# Design review: an antibody Fv against an inhibitor I9 domain

The target is an inhibitor I9 domain-containing protein from Mucoromycotina.

Target sequence: MSSSYIVTFKKGTPQEIIDAEAKKVEETGATITHRYNSAIHGYAVSVPDSIVSSLSLANEHVDGVEADGEVSTLGQSLLQ

Starting Fv, numbered sequentially along each chain: VH: EVQLVESGGVLVKPGGSLKLSCAASGFLFYDSKLSWVRQTPEKRLEWVATIAVGGLGTYYTDDVKGRFTVSRDNARNNLFLQMSHLRSEDTGIYYCSRPGRYLMFIFWGRGTTLTVSS VL: DIQMTQSPTSLSVSVGETVTITCRISENIDNELAWYQQKEGKSPQLLVYAASNLADGVPSRFSGSGSGTQYSLKINSLQSEDFGNYYCQHEGNDTLTFGGGTKVEIK

Folding the sequences together gives this model.
Amino acid sequence: MSSSYIVTFKKGTPQEIIDAEAKKVEETGATITHRYNSAIHGYAVSVPDSIVSSLSLANEHVDGVEADGEVSTLGQSLLQ
Amino acid sequence: EVQLVESGGVLVKPGGSLKLSCAASGFLFYDSKLSWVRQTPEKRLEWVATIAVGGLGTYYTDDVKGRFTVSRDNARNNLFLQMSHLRSEDTGIYYCSRPGRYLMFIFWGRGTTLTVSS
Amino acid sequence: DIQMTQSPTSLSVSVGETVTITCRISENIDNELAWYQQKEGKSPQLLVYAASNLADGVPSRFSGSGSGTQYSLKINSLQSEDFGNYYCQHEGNDTLTFGGGTKVEIK
Repeated sequence: MSSSYIVTFKKGTPQEIIDAEAKKVEETGATITHRYNSAIHGYAVSVPDSIVSSLSLANEHVDGVEADGEVSTLGQSLLQ
Repeated sequence: EVQLVESGGVLVKPGGSLKLSCAASGFLFYDSKLSWVRQTPEKRLEWVATIAVGGLGTYYTDDVKGRFTVSRDNARNNLFLQMSHLRSEDTGIYYCSRPGRYLMFIFWGRGTTLTVSS
Repeated sequence: DIQMTQSPTSLSVSVGETVTITCRISENIDNELAWYQQKEGKSPQLLVYAASNLADGVPSRFSGSGSGTQYSLKINSLQSEDFGNYYCQHEGNDTLTFGGGTKVEIK
């Protein structure tokens, strides 16, 4: 079983840092399912239940982490 | 279901100290930034403090710097506001909130009332 | 620091009237503006996010508009349950900023 999350970064965070963080997350066994690089910067990630307790999605550059199912229809369109 | 429940507001004399608490449930607490917002008797809303995801930074409005400290207990899903050197202008209803940007709706607690008066 | 100027400070209106509340911001905020309604004895409740999007369950008589440095909340055909206080709000990276509020009361 896996759970999906949306990780958003603070305004002004360099794309290089976002890309490096996504790579670290993938190296733990999670899967980046989408990348947001328009009005909102971040990514969607699928996290297997087997690693969820050992994976940290938060860091000093992260604005927030949200469960994918909490995003409204309009919020989904803004994440293009 | 998301819930934010503030507590600890009482009558305090000027110069006094007080700690407010906010019990949170129903969301990814560690992964959420959290804020304290107060409402004055004149009904103005004023941001007080923010604690970043995981407690990785604290931010304050200028008026409270050096007097207030925001903290979180991630194991128990509690947010705190330690206040000292209280002034009459600190009187108000204190809300904890989980501010959202584009992806999630913003949650507010029910508030706890602090009165700073002689 | 972002400054937000909300006008008018108060309105005295009748049911059925149309109300417009304006929020002016000292810098361009790229539509990162929300509107809240607060009824007596309650916490603020979200009406509009991202300048123009209605929150779930908000009646269609409410609408948000604007861009850049000026935004508006419009209430068409105001109902008795719409009386209360209204606030605009902007969220920066680590800060929140609020307008001064608008009291909408029965004439």

All structures and binding effects here are model predictions, and experiments could show something different.

## Candidate 1: H:Y102S + L:N53D

H:Y102, in heavy-chain CDR-H3, rests against the target's I40 and L78 (target residues carry no prefix), while L:N53, in light-chain CDR-L2, only grazes L74. The predicted effect is strongly negative, so the starting design remains the baseline. No reliable pose emerges. Serine is probably too small to cover these hydrophobic residues, though the second substitution may contribute.

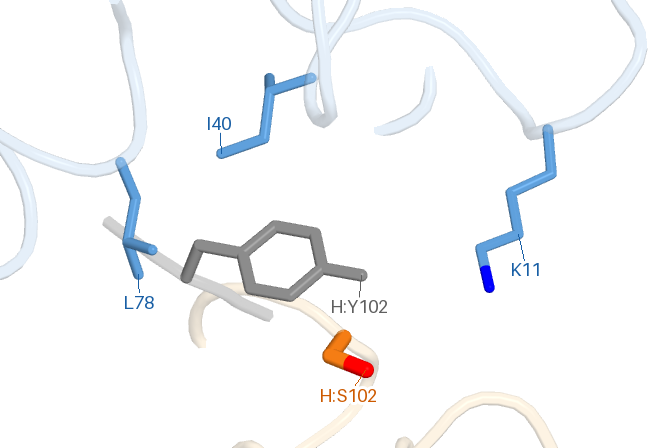
H:Y102S overlaid on the baseline pose near K11, I40 and L78, with the old side chain gray, the new one orange and target residues blue. Here and below, any dashes link polar atoms that lie close in one sampled model; some don't hold up in repeat predictions, and the text doesn't count them.

## Candidate 2: H:D31Y + H:R101Q

H:D31, in CDR-H1, lies against V65 and shares a backbone hydrogen bond with it. H:R101, in CDR-H3, forms a salt bridge with D63 but sits near the like-charged K11.

This candidate is predicted to bind much more tightly and becomes the baseline. H:Y31 keeps the V65 contacts, covers L57 and A58, and hydrogen-bonds to the L57 backbone, while H:Q101 rests on D63. Nearby, H:Y30 and H:Y59 gain hydrogen bonds to S56 and K10. Burying a nonpolar patch and relieving charge repulsion are both plausible benefits.

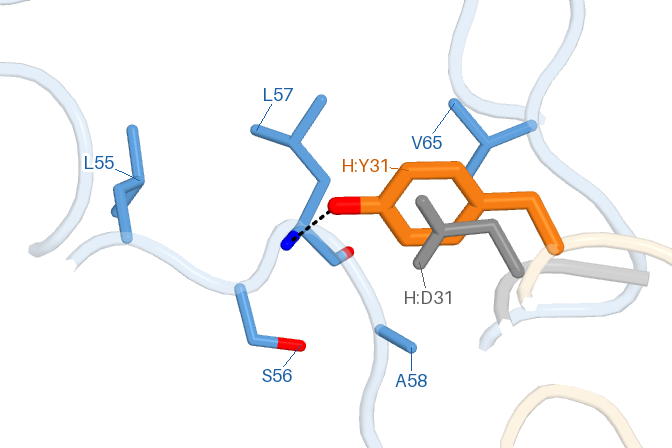
H:D31Y beside L55, S56, L57, A58 and V65.

## Candidate 3: H:Q101R + L:N93D

H:Q101 touches D63. L:N93, in CDR-L3, lies against K10 and K11 and hydrogen-bonds to the K11 backbone. The pair underperforms in silico and is dropped. Arginine restores the salt bridge, but L:D93 brings a negative charge near D63, and both it and L:E32 lose packing on K11. These costs may outweigh the recovered bridge.

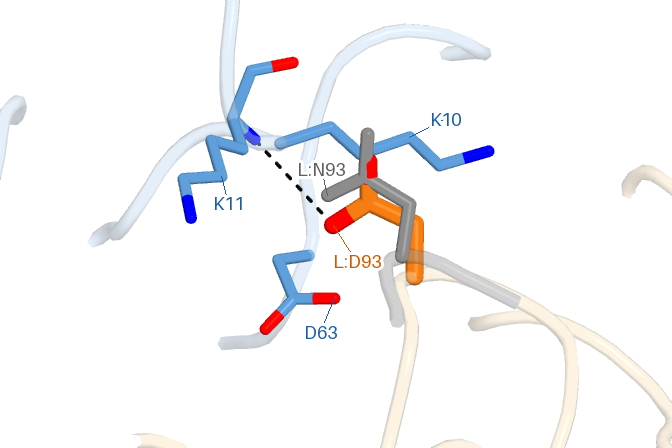
L:N93D with K10, K11 and D63.

## Candidate 4: H:Y102R + L:N93D

H:Y102 covers I40 and L78, and L:N93 contacts K10 and K11. By the score, the result is inferior to the baseline. H:R102 keeps I40 but loses L78, and L:D93 retains the asparagine's contacts while sitting near D63. Either a charge on a hydrophobic patch or repulsion between acids could be responsible.

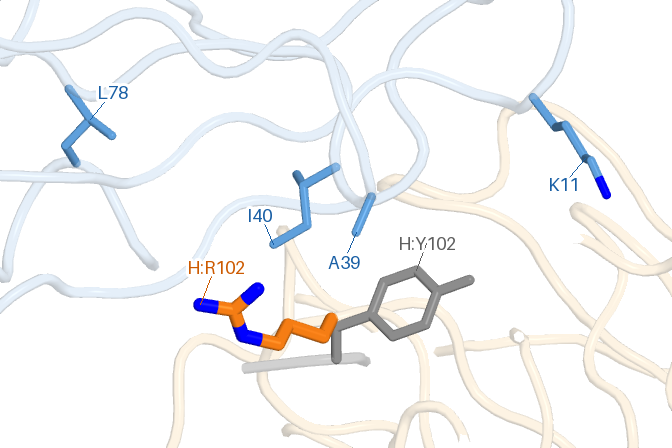
H:Y102R near K11, A39, I40 and L78.

## Candidate 5: L:N53H + L:N93F

In the baseline, L:N53 touches L74 and L:N93 bonds to the K11 backbone. Binding is predicted to be worse, and neither substitution is kept. The pose shifts, L:H53 makes no lasting contact, and L:F93 touches K11 without a hydrogen bond. The L:D94 salt bridge to K10 also disappears, suggesting that a nonpolar ring suits this lysine loop poorly.

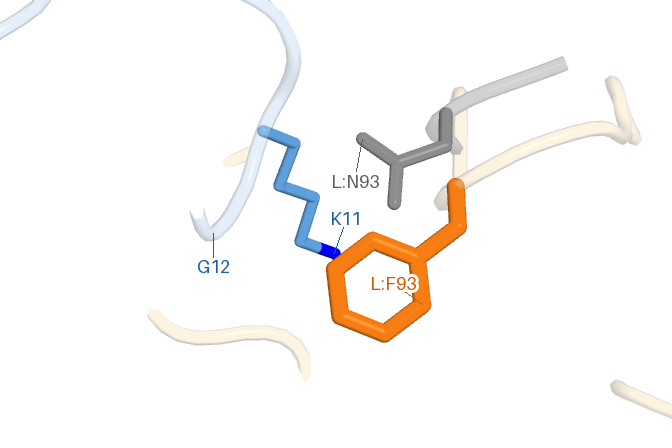
L:N93F near K11 and G12, with the old binder overlaid on the new pose.

## Candidate 6: H:L28I + H:Y102I

H:L28, in CDR-H1, lies across Y5, E66 and A67, while H:Y102 contacts I40 and L78. Predicted binding is essentially unchanged, and the baseline stands. H:I28 keeps only A67, whereas H:I102 settles against I6, T8, E66, V71, G75 and L79. Position 102 appears to accept another hydrophobic side chain, although a gain there could mask a loss at 28.

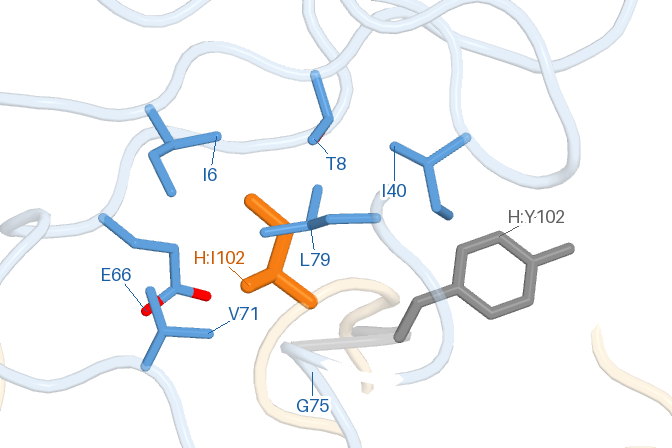
H:Y102I among I6, T8, I40, E66, V71, G75 and L79.

## Candidate 7: H:L103F + L:N93Q

H:L103, in CDR-H3, nestles against V71, G75 and L79 and makes a backbone hydrogen bond with S72. L:N93 holds the K10–K11 loop. The predicted effect is negative, leaving the baseline in place. In a shifted pose, H:F103 has no stable contact and L:Q93 only brushes K11. Both larger side chains may fit poorly despite their familiar chemistry.

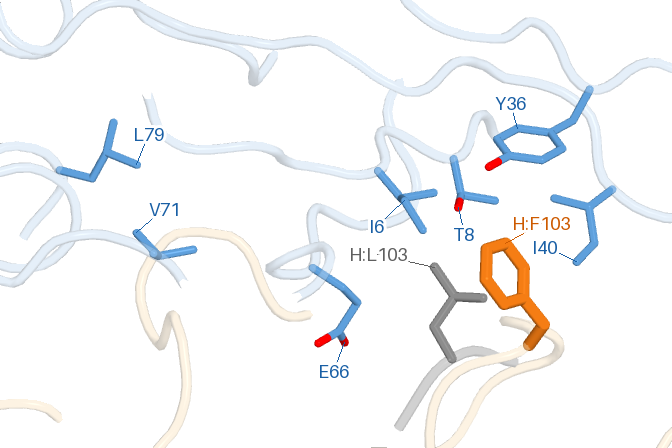
H:L103F with I6, T8, Y36, I40, E66, V71 and L79.

## Candidate 8: H:Y31R + H:Y102R

H:Y31 covers L57, A58 and V65, and H:Y102 covers I40 and L78. This candidate is predicted to bind far more weakly and is discarded. The model finds no convincing pose, plausibly because two largely nonpolar patches now face charged side chains.

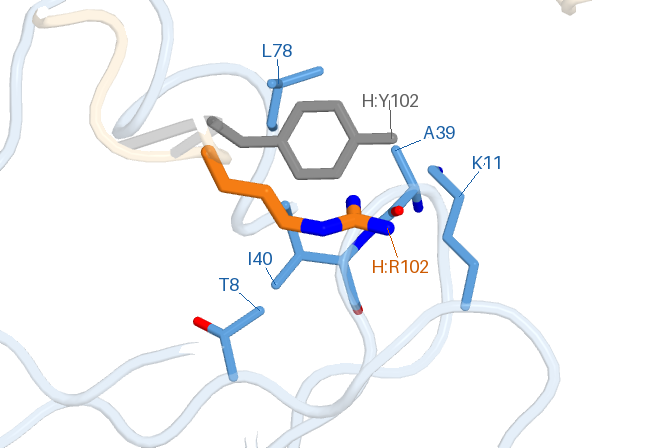
H:Y102R overlaid on the baseline pose near T8, K11, A39, I40 and L78.

## Candidate 9: H:Y31M + L:D94E

H:Y31 both packs against L57 and bonds to its backbone, while L:D94, in CDR-L3, pairs with K10. The variant is inferior by the score and is set aside. As the pose shifts, H:M31 keeps A58 and V65 but loses L57, and L:E94 scarcely reaches K10. Methionine seems to replace only part of tyrosine's role, and the longer acid does not preserve the salt bridge.

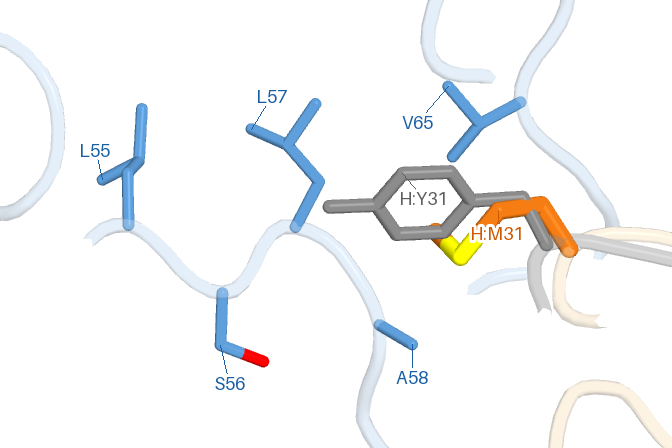
H:Y31M beside L55, S56, L57, A58 and V65.

## Candidate 10: H:Y31S + L:D94E

The same residues change: H:Y31 on L57, A58 and V65, and L:D94 opposite K10. Here the predicted effect is strongly negative, so the baseline holds. No dependable pose is found. Because candidate 9 also carries L:D94E, the further decline traces to serine in place of methionine, suggesting that position 31 needs nonpolar bulk.

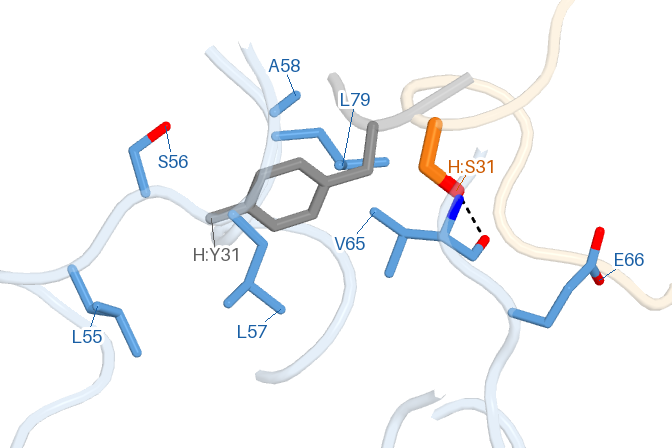
H:Y31S with L55, S56, L57, A58, V65, E66 and L79.

## Candidate 11: H:G100R + H:F105N

Both positions lie in CDR-H3, where H:G100 has no persistent target contact and H:F105 touches S72. The pair outperforms the baseline in silico and replaces it.

Neither new side chain contacts the target steadily, so direct contacts do not explain the gain. The pose shifts: H:Y30 trades S56 for Q80, H:Y31 adds a hydrogen bond to the L79 backbone, and H:K33 packs against D63. H:Y102, H:L103 and H:M104 now make backbone hydrogen bonds to E66. An indirect effect on loop shape is plausible, but neither substitution can be credited alone.

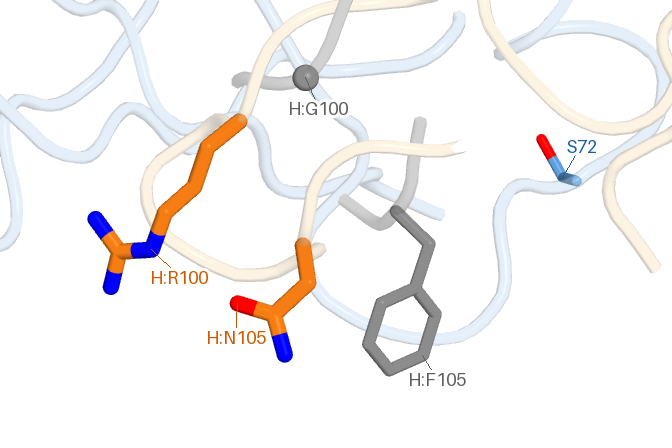
H:G100R + H:F105N near S72.

## Candidate 12: H:Y31L + H:K33Y

H:Y31 now contacts L57, A58, V65, L78 and L79, and H:K33, also in CDR-H1, forms a salt bridge with D63. The candidate is predicted to bind much worse and is not retained. It has no credible pose, perhaps because it gives up both the tyrosine's hydroxyl and the lysine's charge.

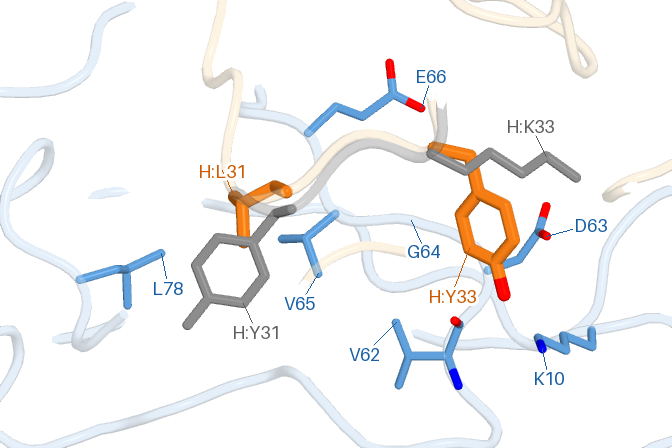
H:Y31L + H:K33Y overlaid on the baseline pose near K10, V62, D63, G64, V65, E66 and L78.

## Candidate 13: H:Y31L + H:K33R

Again the substitutions replace H:Y31 on its nonpolar patch and H:K33 opposite D63. By the score, this pair is far inferior to the baseline. H:R33 preserves the salt bridge, and a pose forms, unlike with tyrosine at 33. H:L31 touches V65 and L79 but loses L57, A58, L78 and the side-chain hydrogen bonds. Those losses are the likelier cause, though arginine may also carry a cost.

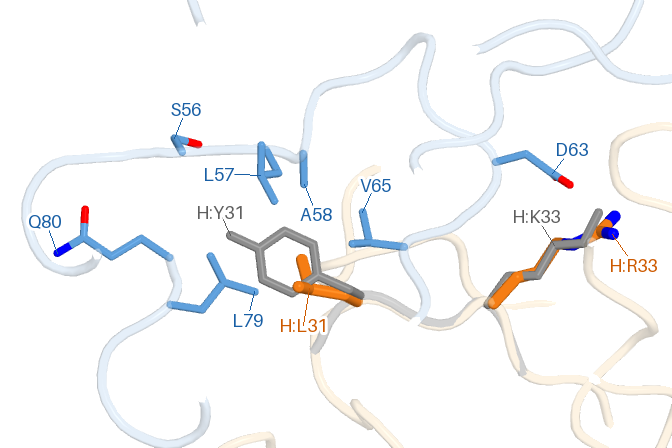
H:Y31L + H:K33R with S56, L57, A58, D63, V65, L79 and Q80.

## Candidate 14: H:Y30E + H:Q101R

H:Y30, in CDR-H1, leans on Q80, and H:Q101 now rests on E66. The variant underperforms in silico and goes no further. H:E30 makes no stable contact, and H:R101 touches D63 without a salt bridge. The pose shifts, costing H:Y31 its bond to L79 and H:Y102 its contact with I6, which may explain the decline.

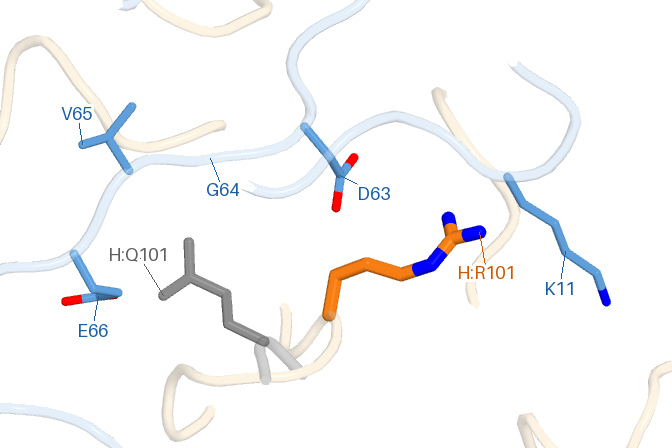
H:Q101R near K11, D63, G64, V65 and E66.

## Candidate 15: H:Q101F + L:N93D

H:Q101 contacts E66, while L:N93 sits on K10 and K11. Weaker binding is predicted, so the baseline is kept. H:F101 spreads across D63, G64 and E66, but a nonpolar ring probably suits this acidic surface poorly. L:D93 again keeps the loop contacts while placing its charge near D63.

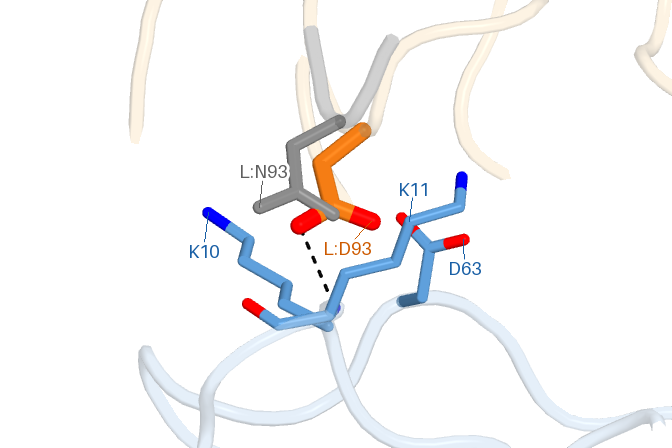
L:N93D beside K10, K11 and D63.

## Candidate 16: H:Y31F + H:L103R

H:Y31 hydrogen-bonds to the backbones of L57 and L79, and H:L103 lies against I6, E66 and D68. The predicted effect is negative, and the baseline stays. H:F31 keeps V65 and touches Y5 but leaves L57, A58, L78 and L79, suggesting that the hydroxyl helps position the ring. H:R103 gains a salt bridge with D68, while H:M104 loses its backbone bond to E66.

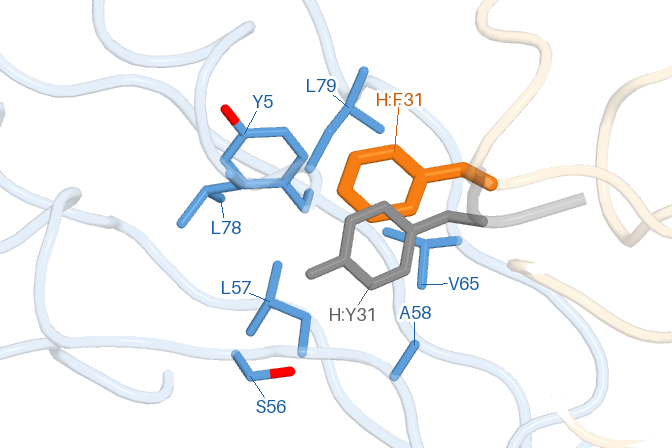
H:Y31F among Y5, S56, L57, A58, V65, L78 and L79.

## Candidate 17: H:Q101R + L:D94Y

H:Q101 touches E66, and L:D94 pairs with K10. The combination is predicted to bind worse and is not adopted. H:R101 contacts D63 and E66 and bonds to the D63 backbone, while L:Y94 packs against K10 and hydrogen-bonds to it. These gains apparently fail to offset losing the K10 salt bridge and the bond from H:Y31 to L79.

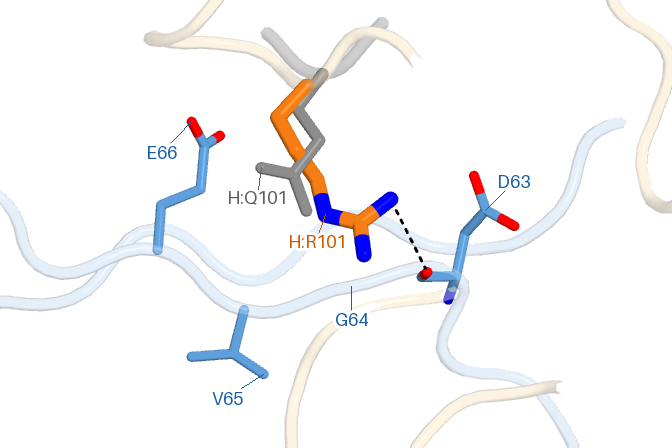
H:Q101R with D63, G64, V65 and E66.

## The resulting design

Candidate 11 is the best overall, carrying H:D31Y + H:G100R + H:R101Q + H:F105N. It is predicted to bind far better than the starting design, with a confidently modelled interface.

Final sequence: VH: EVQLVESGGVLVKPGGSLKLSCAASGFLFYYSKLSWVRQTPEKRLEWVATIAVGGLGTYYTDDVKGRFTVSRDNARNNLFLQMSHLRSEDTGIYYCSRPRQYLMNIFWGRGTTLTVSS VL: DIQMTQSPTSLSVSVGETVTITCRISENIDNELAWYQQKEGKSPQLLVYAASNLADGVPSRFSGSGSGTQYSLKINSLQSEDFGNYYCQHEGNDTLTFGGGTKVEIK

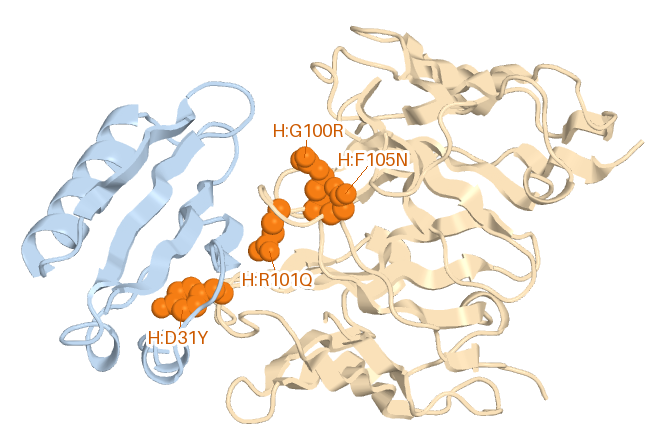
The final complex, with the target pale blue, the binder pale orange and side chains that differ from the start as orange spheres.

## What the target wants from a binder

The predictions favor tyrosine at H:31, with its ring against L57, A58, V65 and L78 and its hydroxyl available to the target backbone. Every candidate replacing it fares worse, although each also carries a second substitution.

They also favor hydrophobic side chains at H:102 and H:103, facing I6, Y36 and I40, with the CDR-H3 backbone bonded to E66. Tyrosine and leucine serve here, and isoleucine at H:102 appears tolerable in the earlier pose. H:R100 and H:N105 are best kept together, since their benefit seems indirect. H:L28 and H:Y30 add packing on Y5 and Q80.

On the charged surface, the preferred pairings are H:K33 with D63, L:E32 with K11 and L:D94 with K10, alongside neutral amides at H:Q101 and L:N93. The models argue against an extra acid near D63, arginine or phenylalanine at H:101, and small or charged side chains at H:31 and H:102.